Client: The target is a bacterial outer-membrane lipoprotein, a nitrous oxide reductase maturation protein: MNIVDKQHAAQYVTKKGKQFKFDAIECMVNQLREVDEKDIAVIVVSDYGNPGEMTDGVKAIYLVSPKIKSPMGAFLSAFGEKEKAALTQKDFTGELYDWNAIKAKLAKD

The starting nanobody, numbered sequentially like the target, is: EVQLVESGGGVVQPGGSLRLSCVASRIISRNTLMAWYRQTPGNQRDWLATILTPRLIYYADSVKGRFTVSRDNAKNTVYLQMNSLRPEDTALYYCRDNDNGYWGQGTLVTVSS

Modelled complex:
């Protein structure tokens, strides 16, 4: 197991109790396209604005920024707080997405 | 290995309340999602609630507003406060540590007139 970037980690747990962990948010989103979200109890992602903390993946704000590298190369970070996402966008450039929008963006890429 | 022991079940009339406890045999990481399930005979276990932190709590629609999950990491304990109980809440209640994958034997809740 590679001990690398924990600021982009993600996981979901099904209502039957199966847990799936990912080193990158985009990997989780790619796998979730094959799963009915009604069968999922929780989706959580690392909060880039609060290192070491997790936040609700469905309510998070997502930033795609060419200046913030992510493990799978989508340059994708998640934030629990809108203000911190906006400040990071200002500093590093990029585009902000909500959950549905980031799923749609990654499906086109 | 983590062992989970549920307690606090019993017999209660409709409209009553119970508080269930789930004590873990080892320290549970703050990054571990803890959950409550229930099961009636002949059916799959139904998911009820999941907690990571006081701000990251999820409930099934059937219990939202009536049940409250909480955790006390210092005591390695997760709680389920059940209010406004109904006969259909009669079930065996289980705690789950998603990383561990084990289930306890459960604690029985019976809601009857």
């Amino acid at each position: 197991m590679n001990i690398v970037d924990k600021q982009h980690a993600a996981q979901y747990v099904t209502k039957k109790g199966k847990q799936f962990k990912f080193d990158a948010i985009e990997c989780m989103v790619n796998q979730l396209r094959e799963v009915d979200e009604k069968d999922i109890a929780v989706i959580v992602v690392s909060d880039y604005g609060n290192p070491g903390e997790m936040t609700d993946g469905v309510k998070a704000i997502y930033l795609v920024s060419p200046k913030i590298k992510s493990p799978m190369g989508a340059f994708l970070s998640a934030f629990g707080e809108k203000e911190k996402a906006a400040l990071t966008q200002k500093d590093f450039t990029g585009e902000l997405y909500d959950w549905n929008a980031i799923k749609a963006k990654l499906a086109k890429d | 290995e983590v062992q989970l022991v549920e307690s606090g079940g019993g017999v209660v009339q409709p409209g009553g309340s119970l508080r269930l406890s789930c004590v873990a045999s080892r320290i549970i990481s703050r990054n571990t999602l803890m959950a409550w399930y229930r099961q009636t005979p002949g059916n799959q276990r139904d998911w009820l609630a999941t907690i990571l932190t006081p701000r990251l709590i999820y409930y099934a629609d059937s219990v939202k507003g009536r049940f409250t999950v909480s955790r006390d990491n210092a005591k390695n304990t997760v709680y389920l406060q059940m209010n406004s109980l109904r006969p259909e809440d009669t079930a065996l209640y289980y705690c789950r540590d998603n990383d561990n994958g084990y289930w306890g034997q459960g604690t029985l809740v019976t809601v009857s007139s």

Where does it sit?

Consultant: On a strand-rich face with hydrophobic Val13, Ala41, Val42 and Met54, polar Gln19 and Asp56, and a turn around Lys15 to Gly17. All structures and binding changes here are computed, and none is confirmed by measurement.

Client: The first trial is Tyr58Asn/Asp99Thr. In the nanobody, Tyr58 of CDR2 rests on target Val42 and Asp56, and Asp99 of CDR3 hydrogen-bonds to target Gln19.

Consultant: The pair is computed to be strongly unfavorable, with no reliable pose. Polar asparagine may cover Val42 poorly, though either mutation could contribute.

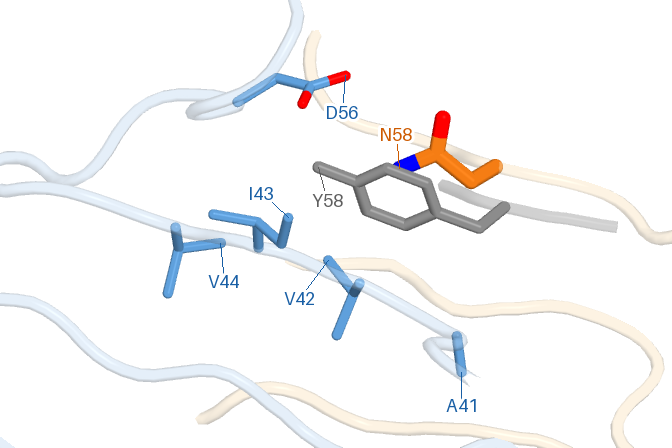
Tyr58Asn near target Val42 and Asp56, with the old side chain gray, the new one orange and target residues blue. Only one of the repeated predictions is pictured each time, with dashes for its possible hydrogen bonds; some don't hold up in repeat predictions, and the text doesn't count them.

Client: What about Leu52Phe/Asp99Glu? Leu52, in CDR2, touches target Met54, and Asp99 bonds to Gln19.

Consultant: The score is essentially unchanged, so the starting design stays. Phe52 reaches target Val44 as well as Met54, and the longer Glu99 keeps Gln19 while forming a salt bridge with target Lys21. Extra contacts need not improve a prediction.

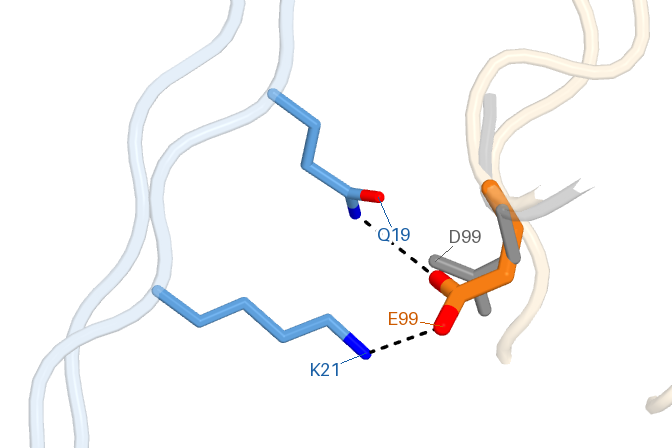
Asp99Glu beside target Gln19 and Lys21.

Client: And Leu52Arg/Leu56Ile? Both CDR2 leucines touch target Met54, and Leu56 also meets Thr55 and Asp56.

Consultant: This is far inferior by the score, and its placement is uncertain. A charge beside methionine may be costly, or isoleucine's earlier branch may fit badly.

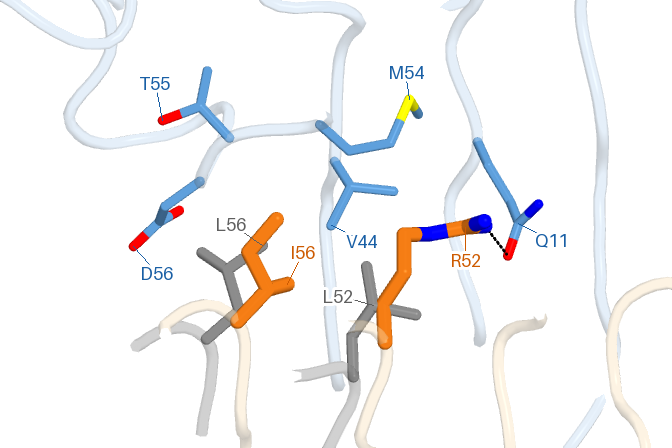
Leu52Arg and Leu56Ile near target Val44, Met54 and Asp56.

Client: Asn31Arg/Leu56Phe changes that same Leu56, plus a CDR1 residue with no steady contact.

Consultant: It is computed to be very unfavorable, leaving no dependable pose. The ring may crowd the space leucine fills, but Arg31 could also be responsible.

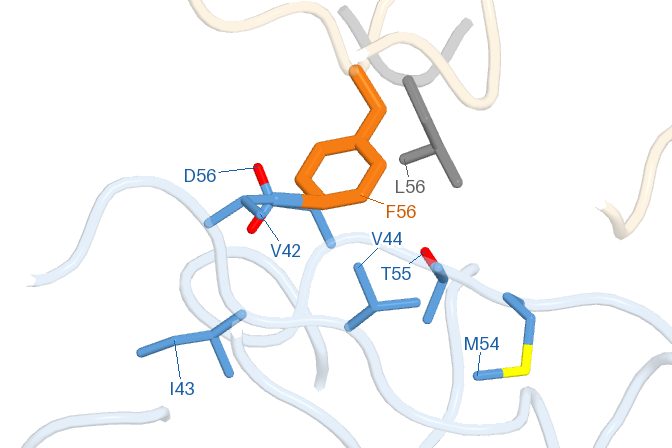
Leu56Phe near target Val42, Met54 and Asp56.

Client: How does Ile57Ala/Asn98Gln fare? Ile57, in CDR2, has no lasting contact, while Asn98 in CDR3 lies against target Val13.

Consultant: It is inferior by the score. Ala57 stays clear, and Gln98 only grazes target Val13, Gly17 and Gln19. Binder Arg30 gains a salt bridge to target Glu53, but Tyr37 loses packing on target Lys15 and Leu56 on Met54, which may outweigh it.

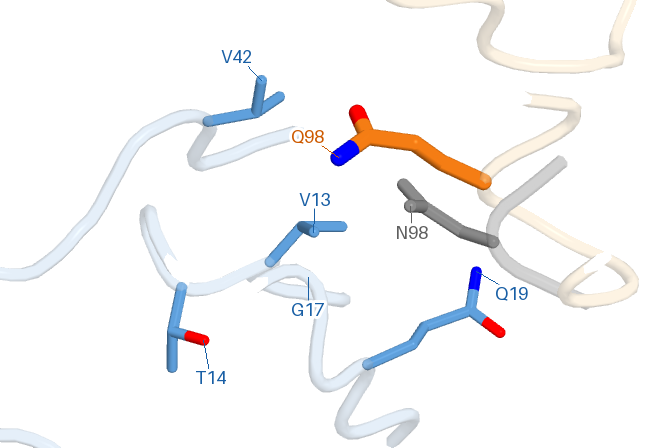
Asn98Gln near target Val13, Gly17 and Gln19.

Client: Take Leu33His/Leu56Thr. Leu33, in CDR1, brushes target Gln11, Val13 and Val42, and Leu56 covers Met54 to Asp56.

Consultant: The change is computed to be heavily unfavorable, without a trustworthy pose. Two more polar side chains plausibly suit this greasy patch poorly.

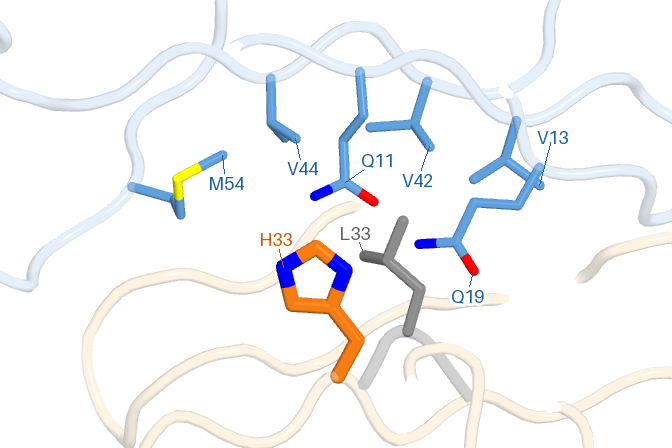
Leu33His near target Gln11, Val13 and Val42.

Client: What of Thr50Ser/Tyr58His? Both CDR2 residues lean on target Val42, and Tyr58 also on Asp56.

Consultant: By the score it is greatly inferior, and no clear pose emerges. Both mutations remove nonpolar surface around Val42, a possible cause.

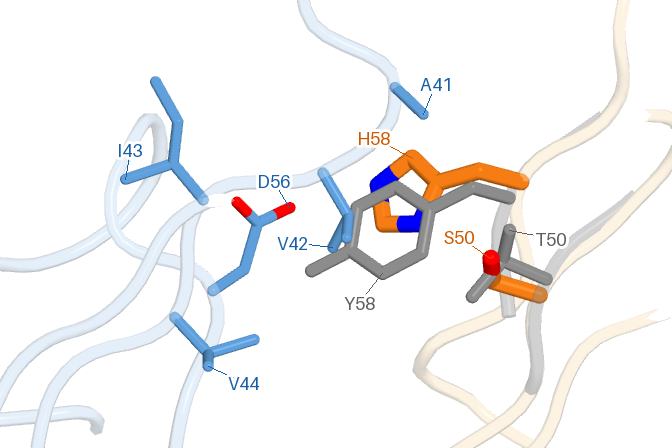
Thr50Ser and Tyr58His around target Val42 and Asp56.

Client: Leu52Phe/Asp99Asn again alters the contacts with target Met54 and Gln19.

Consultant: This is computed to be sharply unfavorable, with no settled pose. It differs from Leu52Phe/Asp99Glu only at 99, so alongside Phe52, glutamate outperforms asparagine, perhaps by reaching target Lys21.

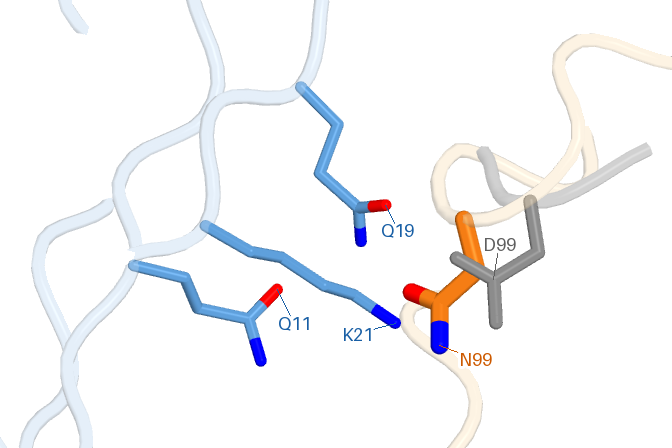
Asp99Asn near target Gln11, Gln19 and Lys21, with the designs superimposed.

Client: And Leu52Ala/Asp99Thr, at those same two contacts?

Consultant: That is superior by the score and becomes the best design so far. The pose shifts: Ala52 has no steady contact, and Thr99's backbone bonds to target Lys21. In CDR1, Arg30 pairs with target Glu53, Asn31 bonds to the Gly52 backbone, and Leu33 packs on Val44. Framework Tyr37 loses its bonds to target Lys15 and Gly17. The smaller alanine may let CDR1 settle closer, and position 99 evidently needs no charge here.

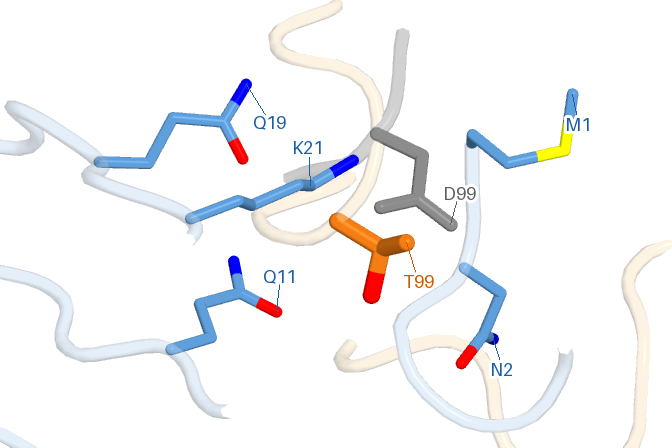
Asp99Thr near target Gln11, Gln19 and Lys21, with the old binder laid onto the new pose.

Client: From that design, what does Arg96Tyr/Asn98Leu do in CDR3? Arg96 packs on target Gly17 and bonds to its backbone. Asn98 touches Val13, and its backbone bonds to Gln11.

Consultant: It is computed to be strongly unfavorable. Tyr96 keeps the Gly17 contacts and Leu98 covers Val13 and Gly17, but the Gln11 bond goes. Binder Leu33 leaves Val44, and Tyr37 trades packing on target Lys16 and Gly17 for a Lys15 bond. These changes only partly explain so large a drop.

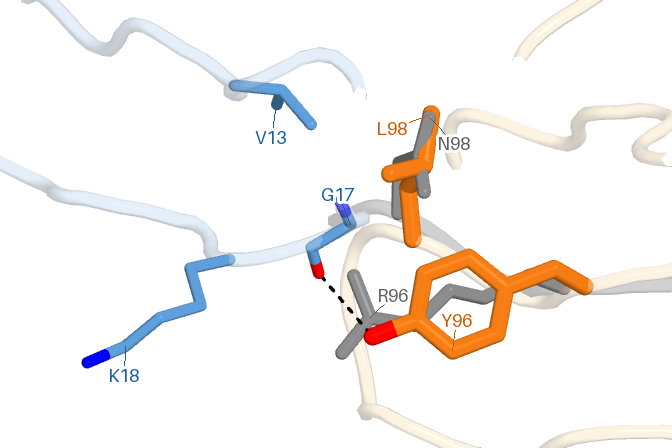
Arg96Tyr and Asn98Leu near target Val13, Gly17 and Lys18.

Client: Consider Thr53Asn/Tyr58Val/Asn98Gln. Thr53, in CDR2, has no steady contact. Tyr58 packs on target Val42 and Asp56, bonding to the latter, and Asn98 meets Gln11 and Val13.

Consultant: The trio is computed to be favorable, and all three mutations carry forward. Asn53 bonds to the target's Met54 backbone, Val58 keeps Val42, and Gln98 skims Val13 and Gln19. Binder Arg55 gains target Asp56 and Glu81, and Leu56 gains Val44, although Tyr37 loses contacts. A closer CDR2 fit may explain it, and position 58 seems to need hydrophobicity more than a ring.

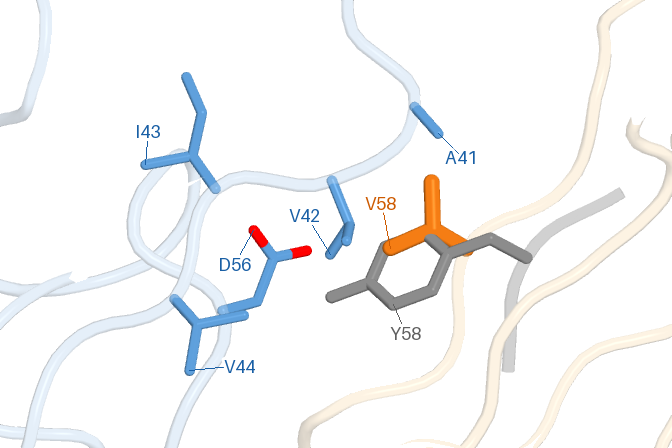
Tyr58Val near target Ala41, Val42 and Asp56.

Client: What about Ser29Ala/Arg55Leu/Thr99Phe? Ser29, in CDR1, makes no steady contact. Arg55 has a backbone bond with target Asp56, packing on Gly80 and Glu81, and a salt bridge to Glu81. Thr99's backbone now bonds to Gln19.

Consultant: It is inferior to the best design so far by the score. In a shifted pose, Phe99 packs on target Ile3, Ala9, Gln11 and Met54, Ala29 grazes Gly52 and Glu53, and Leu55 loses contact. The ring's gains may not repay the loss of arginine's contacts.

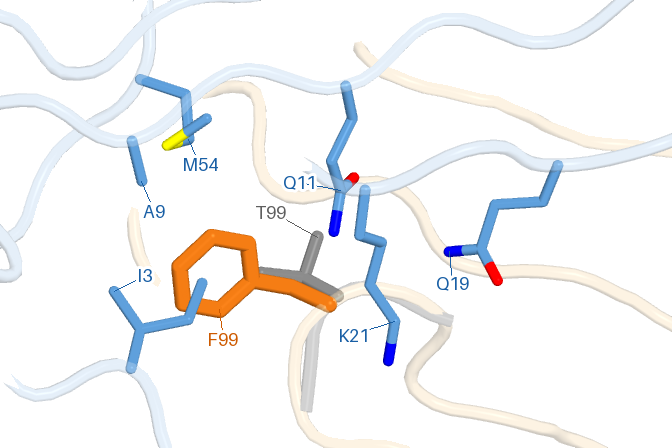
Thr99Phe near target Ile3, Ala9, Gln11 and Met54, with the old binder laid onto the new pose.

Client: And Asn31Leu/Leu56His/Arg96Ser? Asn31 touches target Val4 and Met54 and bonds to Gly52. Leu56 covers Val44 and Met54 to Asp56, and Arg96 holds Gly17.

Consultant: This is computed to be very unfavorable. The binder moves, leaving Leu31 on target Gly52, His56 bonded to Thr55, and Ser96 out of reach. Losing two bonds to the target backbone along with hydrophobic cover probably costs more than the new contacts return.

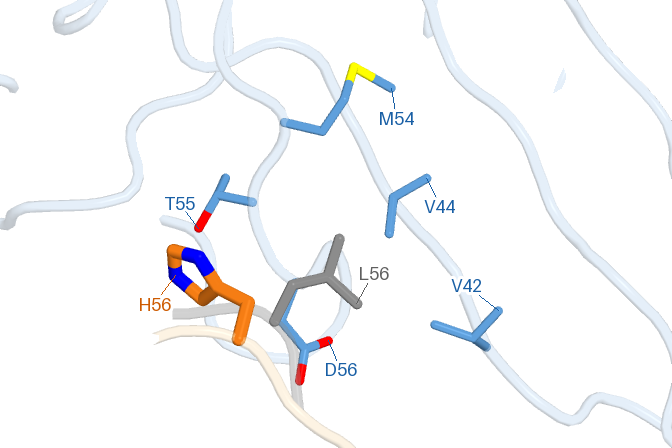
Leu56His near target Val44, Met54 and Thr55.

Client: How about Leu33Gly/Asn53Tyr? Leu33 now packs on target Val44 and Met54, and Asn53 bonds to the Met54 backbone.

Consultant: It is far inferior by the score, with no credible pose. Glycine presumably leaves a hole, and tyrosine may be too long to reproduce asparagine's bond.

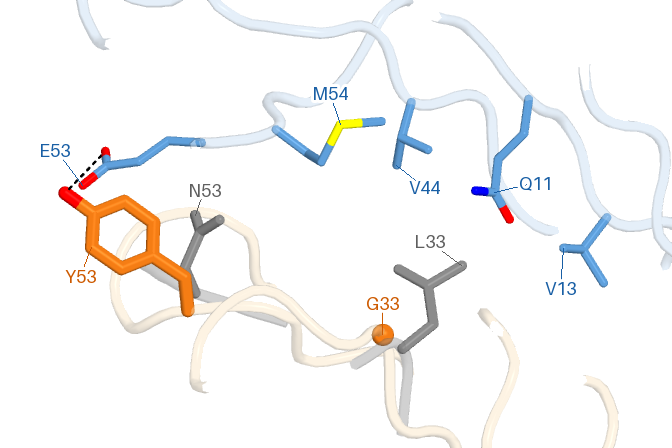
Leu33Gly and Asn53Tyr near target Val44, Glu53 and Met54.

Client: Arg30Glu/Arg55Tyr replaces the arginines paired with target Glu53 and Glu81.

Consultant: The result is computed to be unfavorable. Glu30 only brushes target Met54, Tyr55 has no stable contact, and binder Asn31 and Thr99 lose hydrogen bonds. Both salt bridges vanish, and Glu53 may repel the new glutamate.

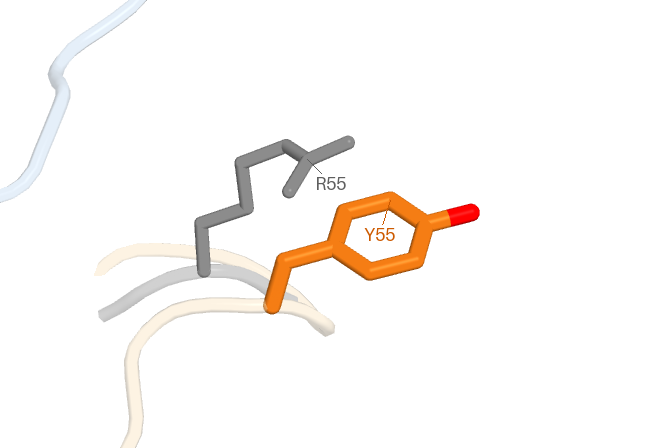
Arg55Tyr, with the old binder laid onto the new pose and no target residue close enough to draw.

Client: What happens with Arg55Pro/Thr99Ser? Arg55 engages target Asp56, Gly80 and Glu81, and Thr99 bonds to Gln19.

Consultant: By the score it is much inferior. Pro55 loses contact, Ser99 hardly reaches Gln19, and binder Leu33 and Asn53 let go of Met54. Proline lacks a backbone NH and restricts the loop, which may unseat CDR2, though serine's share is unknown.

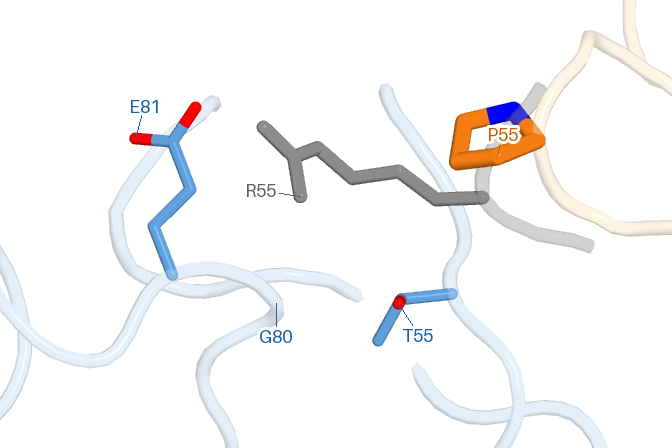
Arg55Pro near target Thr55, Gly80 and Glu81.

Client: And Ile57Ala/Gly101Asp? Ile57 now grazes target Asp56 and Lys59, while Gly101 in CDR3 has no steady contact.

Consultant: The pair is computed to be favorable and is kept. Neither new residue holds the target, but the pose shifts. Binder Asn31 and Leu33 gain target Gln11, and Tyr37 regains its Gly17 bond, while Asn31 loses Gly52 and Arg55 loses its Asp56 bond and Glu81 packing. The effect is probably indirect. Ile57Ala also appeared in an inferior trial, so context seems to matter.

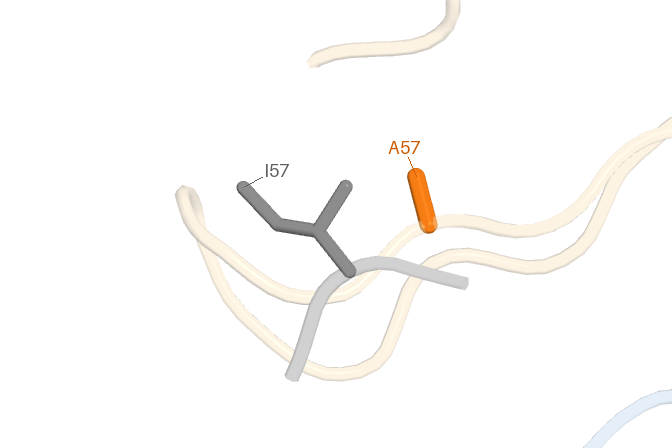
Ile57Ala, with no target residue close enough to draw.

Client: Which design is best overall?

Consultant: That one, Leu52Ala/Thr53Asn/Ile57Ala/Tyr58Val/Asn98Gln/Asp99Thr/Gly101Asp. It is far superior to the start by the score, with a confidently predicted interface: EVQLVESGGGVVQPGGSLRLSCVASRIISRNTLMAWYRQTPGNQRDWLATIANPRLAVYADSVKGRFTVSRDNAKNTVYLQMNSLRPEDTALYYCRDQTNDYWGQGTLVTVSS

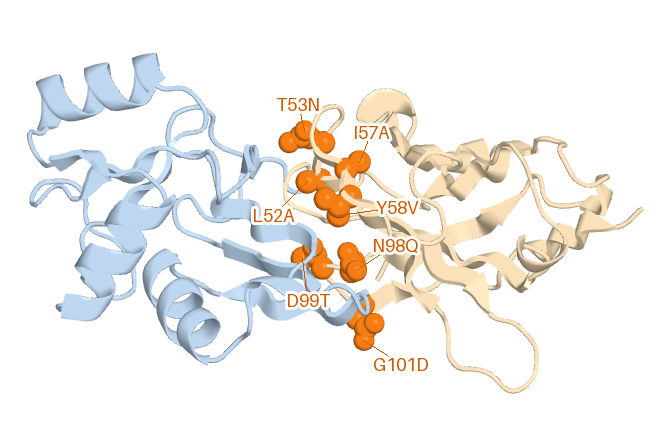
The final complex, with the target pale blue, the binder pale orange and mutated side chains as orange spheres.

Client: So what does this target want from a binder?

Consultant: The predictions favor hydrophobic cover at the center: binder Leu33 on target Val44 and Met54, Leu56 and Val58 on Val42, and framework Trp47 on Ala41 and the Lys15 to Gly17 turn, with a small residue at 52.

Around it, they favor hydrogen-bonding side chains: binder Tyr37, Arg96 and Gln98 to the target's Gly17 backbone, Asn53 to the Met54 backbone, and Thr99 to Gln11. Asn31 also meets Gln11, and positive Arg30 faces target Glu53.

They disfavor replacing Leu33, Arg55, Leu56 or Arg96, putting asparagine or histidine at 58, and reversing the charge at 30. Since the mutations came in groups, these preferences are inferences, and whether any design really binds is unknown.